User: The target is a carboxypeptidase regulatory-like domain-containing protein from Burkholderiales, possibly just one domain of it.
Target sequence: MRTSVFLTSLLLSGVIVAGGAQAQLPPAQTSNGIEYVTGGFGQEESSAFKQARSSYALALMFAVNAPGSASSPYAGDVQVQLRNAQGDMVLDATSTGPYFLANPAPGSYELAVTHEGETQSKDVTITAGKTAEMKFTWKRSASGPD
Starting minibinder, 69 residues: SKEEVAEFIREKLDPIYGVDEVDFDIENDGVIIELKKGGAYFISLDKLKELNKEAYDELMKYWDEIKAQ

Structure prediction before any mutation:
Amino acid sequence: MRTSVFLTSLLLSGVIVAGGAQAQLPPAQTSNGIEYVTGGFGQEESSAFKQARSSYALALMFAVNAPGSASSPYAGDVQVQLRNAQGDMVLDATSTGPYFLANPAPGSYELAVTHEGETQSKDVTITAGKTAEMKFTWKRSASGPD
Amino acid sequence: SKEEVAEFIREKLDPIYGVDEVDFDIENDGVIIELKKGGAYFISLDKLKELNKEAYDELMKYWDEIKAQ
Repeated sequence: MRTSVFLTSLLLSGVIVAGGAQAQLPPAQTSNGIEYVTGGFGQEESSAFKQARSSYALALMFAVNAPGSASSPYAGDVQVQLRNAQGDMVLDATSTGPYFLANPAPGSYELAVTHEGETQSKDVTITAGKTAEMKFTWKRSASGPD
Repeated sequence: SKEEVAEFIREKLDPIYGVDEVDFDIENDGVIIELKKGGAYFISLDKLKELNKEAYDELMKYWDEIKAQ
């Protein structure tokens, strides 16, 4: 069971630099032992997420209805919940921006994402060496209803 | 090809939104545009027609083929 090789990974505490000086992911976080990173505001950070997607087991992108004219807010404050095949919630985190990358262990999961009280759920299979990429759209206008 | 249609839509919408990539959202009858500034927008077929009729007309030539994928 317990492989002690994980202790050597404590040496890494710096910022990950991908693709040169312009592109950098926010600091990674952990939910129940699962590493994740979220954000992607602005061109530099979004480029970092686009480059990093294939290095993660799960890559989510959140879309909202396009605005008619002026700039509009990005999708943020998306609750991300992953349940394993036994029904246990193994990841419960808030995405602070339009991108969410995570490293759940291989297996079958139910993914539930909630934005502005609207939840979408899908089954997802995590396979070693592959990235499960998923996009979720909330078509209710970002300008809000009446 | 569907890659050529995606690039055509990207090119036409780029002046409005700053578009990096276009993907097709068959489930929702529209497209998802990934933005250079980060994030993504969904654009329904009806909204695409309003935004740029050329892009809409080009997409509609291939829409049934794209949905069959």
What is the site like?

Reply: It spans target strands carrying M61, A63, Y99 and K135, a helix carrying S46, K50 and R53, and loops around G40 and P73. All structures and binding outcomes here are computed, and none has been measured.

User: Does N to D at binder position 28 improve binding?

Reply: No, predicted binding stays about the same. This loop residue still rests against target K139 and adds a salt bridge, perhaps too exposed to water to matter. The starting design remains the current lead.

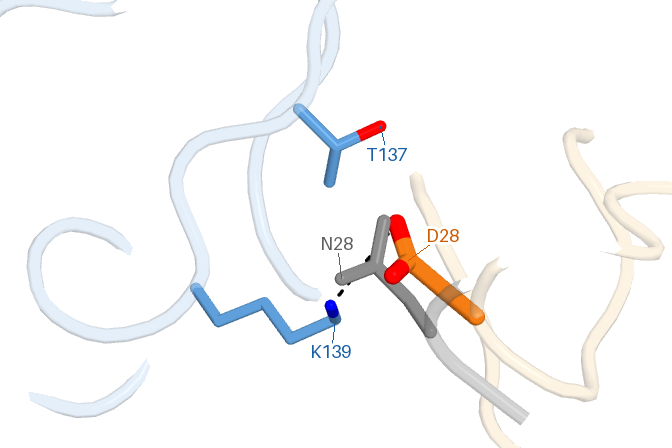
N to D at position 28 beside target T137 and K139, with the old side chain gray, the new one orange and target residues blue. The close-ups each come from a single predicted structure, whose polar contacts are dashed; the text goes by what most predictions agree on, which may be fewer bonds.

User: Does I to D at position 32, with G to N at position 39, lose affinity?

Reply: Yes, predicted affinity falls sharply. Binder I32, on the second strand, lay against target K135, while loop residue G39 grazed target P98 and Y99. The variant has no reliable placement, and either change could be responsible.

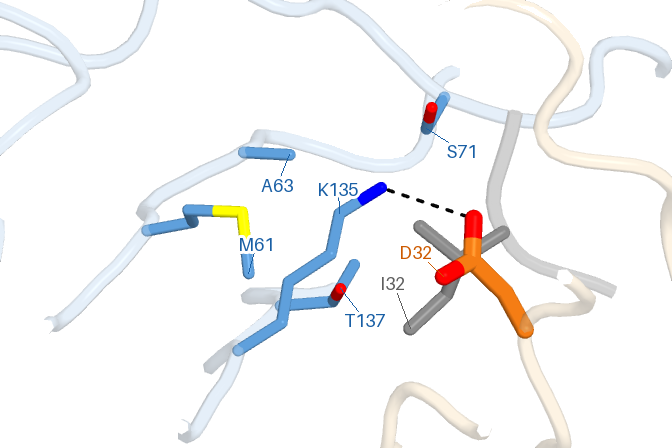
I to D at position 32, with target M61, A63, K135 and T137.

User: Would I to K at position 32 alone loosen the grip?

Reply: Yes, the modelled grip is far looser, again without a trustworthy binding mode. Lysine probably suits the spot poorly because it replaces a greasy contact with a positive charge beside target K135.

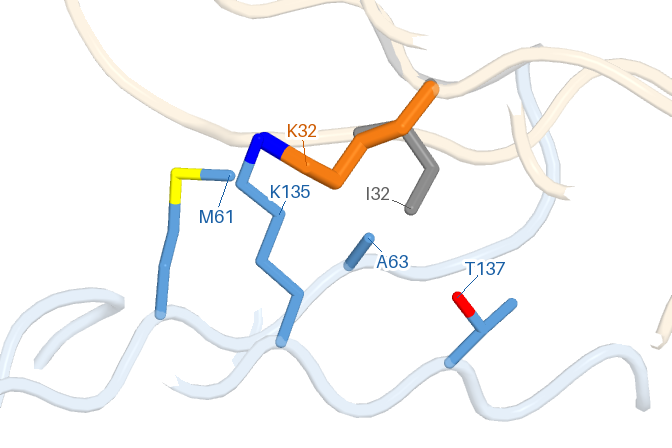
I to K at position 32, overlaid on the earlier pose near target M61, A63 and K135.

User: How would K to Y at position 36 affect the interaction?

Reply: It likely wouldn't alter it, so the current lead stays. Either loop residue hydrogen-bonds to target S46 through its backbone, which may explain why the side chain matters little.

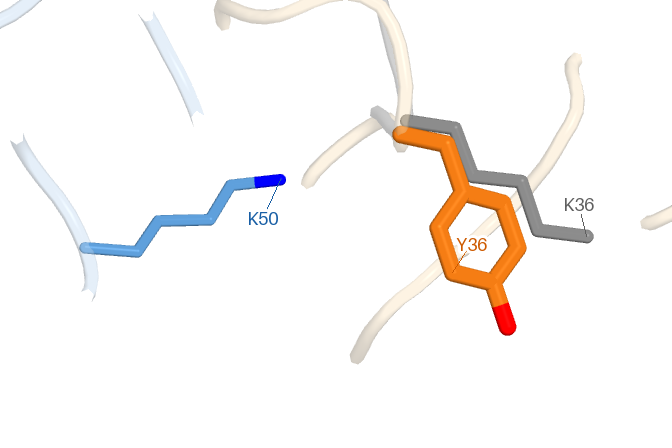
K to Y at position 36, near target K50.

User: Is the variant with G to T at position 38 predicted to be the better binder?

Reply: Yes, predicted better, and it becomes the current lead. The glycine only skimmed the target, whereas threonine hydrogen-bonds to the backbone of target G40, plausibly anchoring the binder's loop. Binder A40 and Y41 also reach target P73, although binder Y17 loses its contacts.

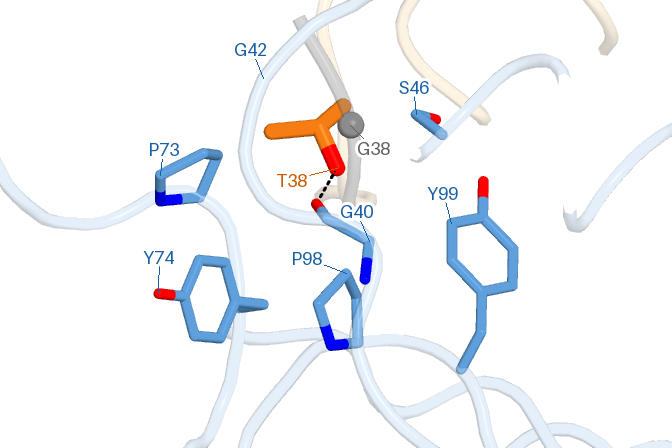
G to T at position 38, among target G40, G42, S46 and Y74.

User: Is binding preserved with Y to V at position 41 and K to E at position 47?

Reply: No, predicted binding is reduced. On the binder's third strand, Y41 covered target V64, A66, P67 and P73; valine keeps only P73. Binder E47, in the second helix, gains a hydrogen bond to target N65, but binder I43 leaves target A66. Lost packing may be the cost, though this step cannot separate the changes.

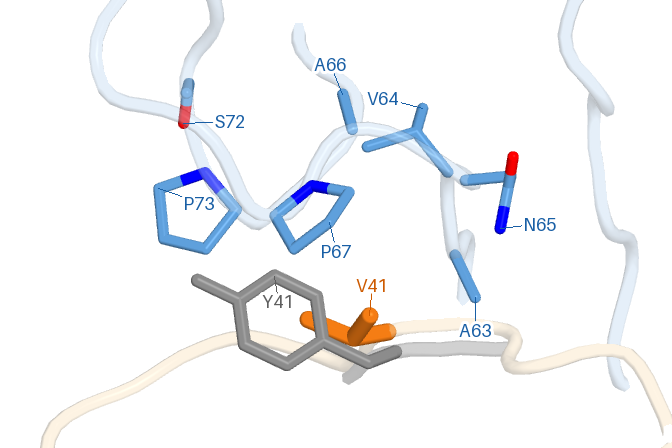
Y to V at position 41, with target V64, A66, P67 and P73.

User: Does D to F at position 23 make it bind better?

Reply: Yes, predicted binding rises greatly, making this the current lead. This first-strand position trades a salt bridge with target K135 for packing against M61 and K135. Covering methionine and lysine's hydrocarbon stem with a ring seems worth more than the charge pair. Binder I32 also gains target A63, and binder D25 hydrogen-bonds to target T137.

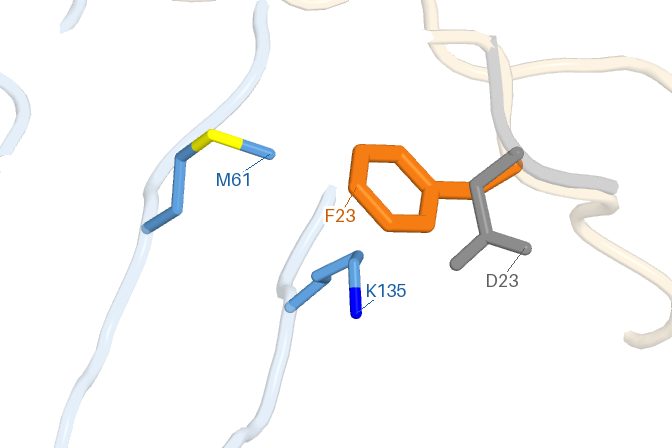
D to F at position 23, beside target M61 and K135.

User: Does F to I at position 23, with I to A at position 32, cost affinity?

Reply: Yes, a great deal of predicted affinity is lost. Binder I23 hardly reaches target M61 and K135, and binder A32 keeps target K135 but loses A63. Shrinking both probably underfills this patch, despite a new salt bridge from binder D25 to target K135.

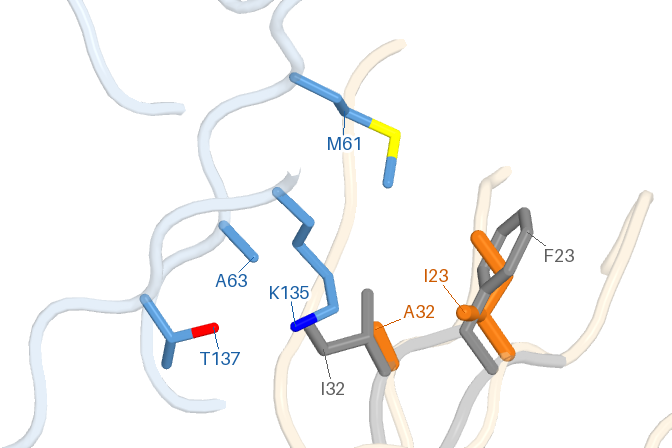
F to I at position 23 and I to A at position 32, with target M61, A63 and K135.

User: Would E to R at position 34, with L to H at position 35, loosen the grip?

Reply: Yes, the predicted grip loosens drastically. On the second strand, binder E34 formed a salt bridge with target R53 and lay against K50 and M61. Arginine gives these up, retaining Y99 and reaching S46. Binder H35 lacks the leucine's backbone hydrogen bond to target K50. Reversing charge near K50 and R53 is a plausible cause, but is not isolated.

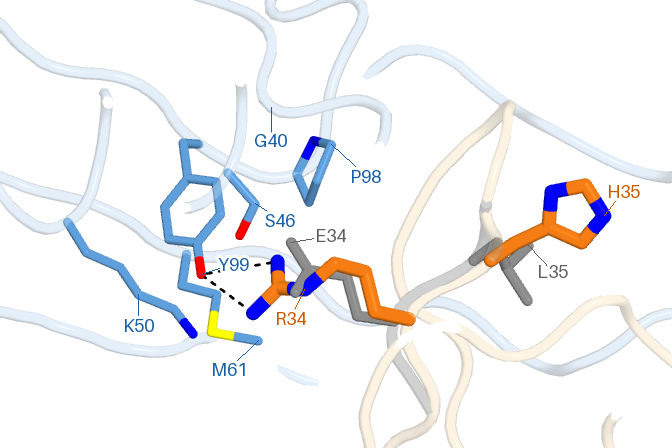
E to R at position 34 and L to H at position 35, with the old binder overlaid on the new pose near target S46, K50 and Y99.

User: What would K to N at position 37 do to the interaction?

Reply: It would weaken it, by prediction. This loop residue keeps its backbone link to target Q43 and adds a hydrogen bond there. However, binder Y17, D25 and I32 lose target A66, T137 and A63 respectively, suggesting an unfavorable shift in seating.

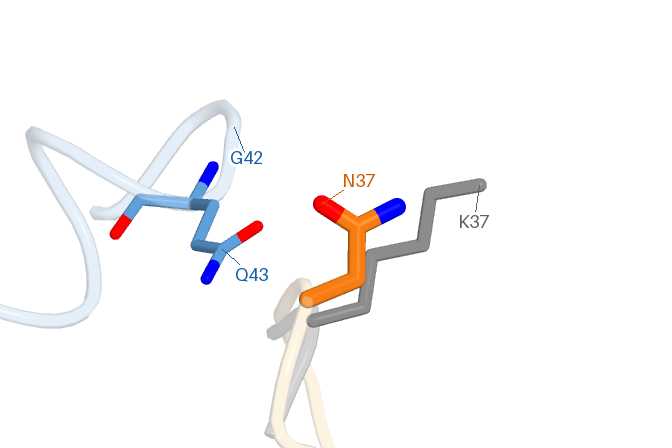
K to N at position 37, beside target G42 and Q43.

User: Is the variant with K to P at position 36 predicted to bind better?

Reply: No, predicted far worse, with no dependable docked arrangement. The lysine only brushed target Q43 and K50, and tyrosine was tolerated earlier. Proline's constrained backbone and missing amide hydrogen may therefore disrupt the loop.

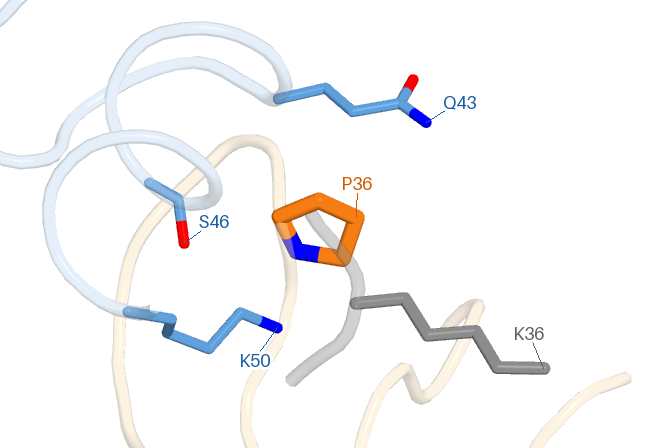
K to P at position 36, near target Q43, S46 and K50.

User: Does binding survive G to M at position 39?

Reply: No, predicted binding is severely reduced, and the binder's position becomes uncertain. The glycine sits lightly against target S46, P98 and Y99. There may be no room for a side chain, or the turn may need glycine's flexibility.

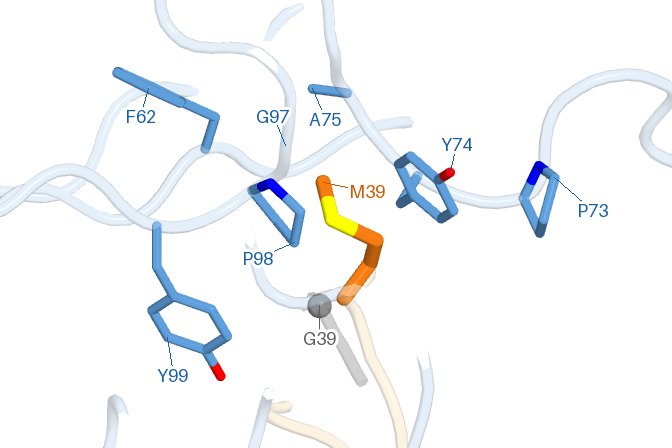
G to M at position 39, overlaid on the earlier pose near target Y74, P98 and Y99.

User: Does E to D at position 34 improve binding?

Reply: No, it is predicted to bind far worse. Aspartate still contacts target M61 and Y99, but its salt bridge goes to K50 instead of R53, and binder T38 loses a hydrogen bond to target S46. Since the charge is unchanged, glutamate's extra reach appears important.

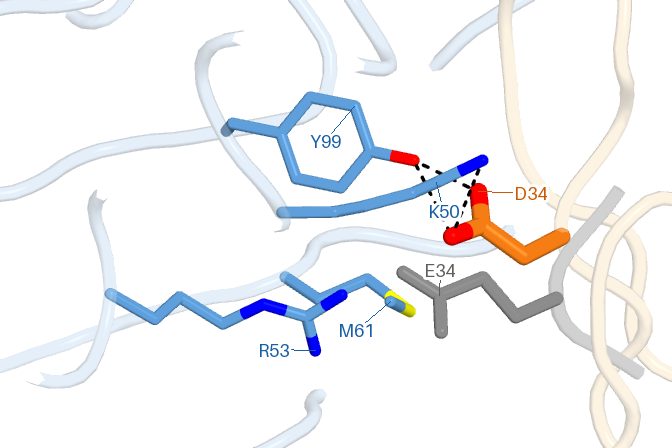
E to D at position 34, with target K50, R53, M61 and Y99.

User: Does E to D at position 34 together with Y to R at position 41 lose affinity?

Reply: Yes, predicted affinity is far below the current lead's. Binder D34 again misses target R53. Binder R41 gives up target V64 and P67, keeps A66, and gains Y74 and a hydrogen bond to the P73 backbone. Aspartate alone was already very costly, so arginine's own effect is unclear.

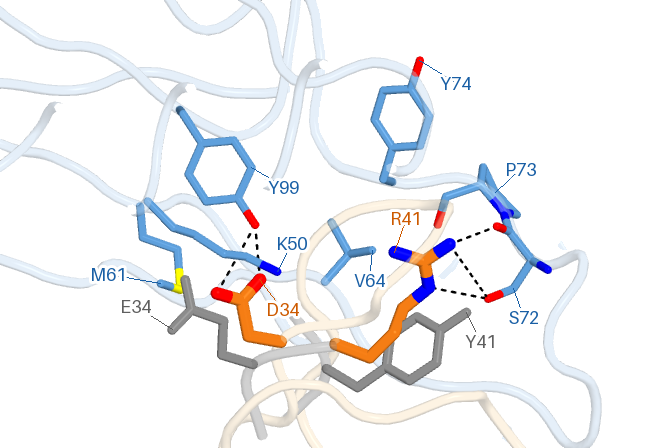
E to D at position 34 and Y to R at position 41, with target K50, P73, Y74 and Y99.

User: Would N to L at position 28, with S to P at position 44, loosen the grip?

Reply: Yes, the modelled grip loosens. Position 28 moves from target K139 to T137, while binder Y17, D25 and I32 lose contacts. Position 44 makes no lasting target contact either way. Proline might distort the third strand, but the contacts don't identify the cause.

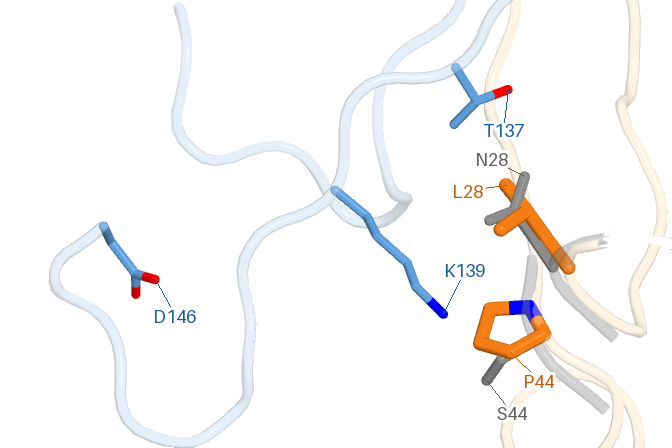
N to L at position 28 and S to P at position 44, with target T137, K139 and D146.

User: How would A to V at position 40, with Y to V at position 41, affect the interaction?

Reply: It is predicted to strengthen it, giving a new lead. Binder V40 keeps the alanine's contacts with target M61, A63 and V64, adding packing on F62, P98 and Y99 and a backbone hydrogen bond with P73. Binder V41 keeps target A66 and P67, exchanging V64 for P73. Valine suits strands and may fill this nonpolar hollow better, but neither change is tested alone.

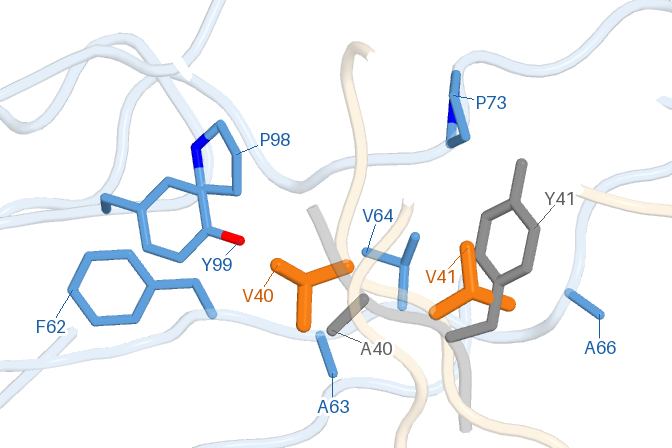
A to V at position 40 and Y to V at position 41, with target F62, A63, P73, P98 and Y99.

User: Which design is best overall?

Reply: The one combining F23, T38, V40 and V41. It has a confidently modelled interface and is predicted to bind far better than the start.
Final sequence: SKEEVAEFIREKLDPIYGVDEVFFDIENDGVIIELKKTGVVFISLDKLKELNKEAYDELMKYWDEIKAQ

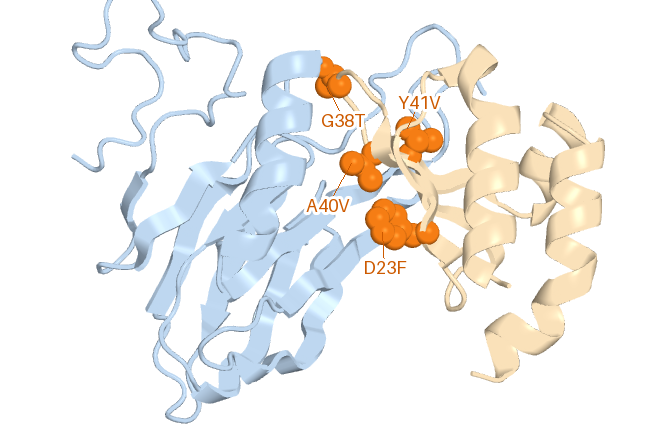
The final complex, with the target pale blue, the binder pale orange and side chains differing from the start as orange spheres.

User: What does this target want from a binder?

Reply: The predictions favor nonpolar cover over target M61, A63 and K135, supplied by an aromatic ring at binder position 23 and isoleucine at 32. They favor glutamate at 34, long enough to reach target R53, and a loop with lysine rather than asparagine at 37, threonine at 38 and glycine at 39. Valines at 40 and 41 are favored as a pair, with binder V40 and F42 making backbone hydrogen bonds to target V64 and A66.

They disfavor charge at 32, shrinking 23 and 32 together, shortening 34, proline at 36 and bulk at 39. An extra salt bridge or hydrogen bond does not by itself ensure better predicted binding.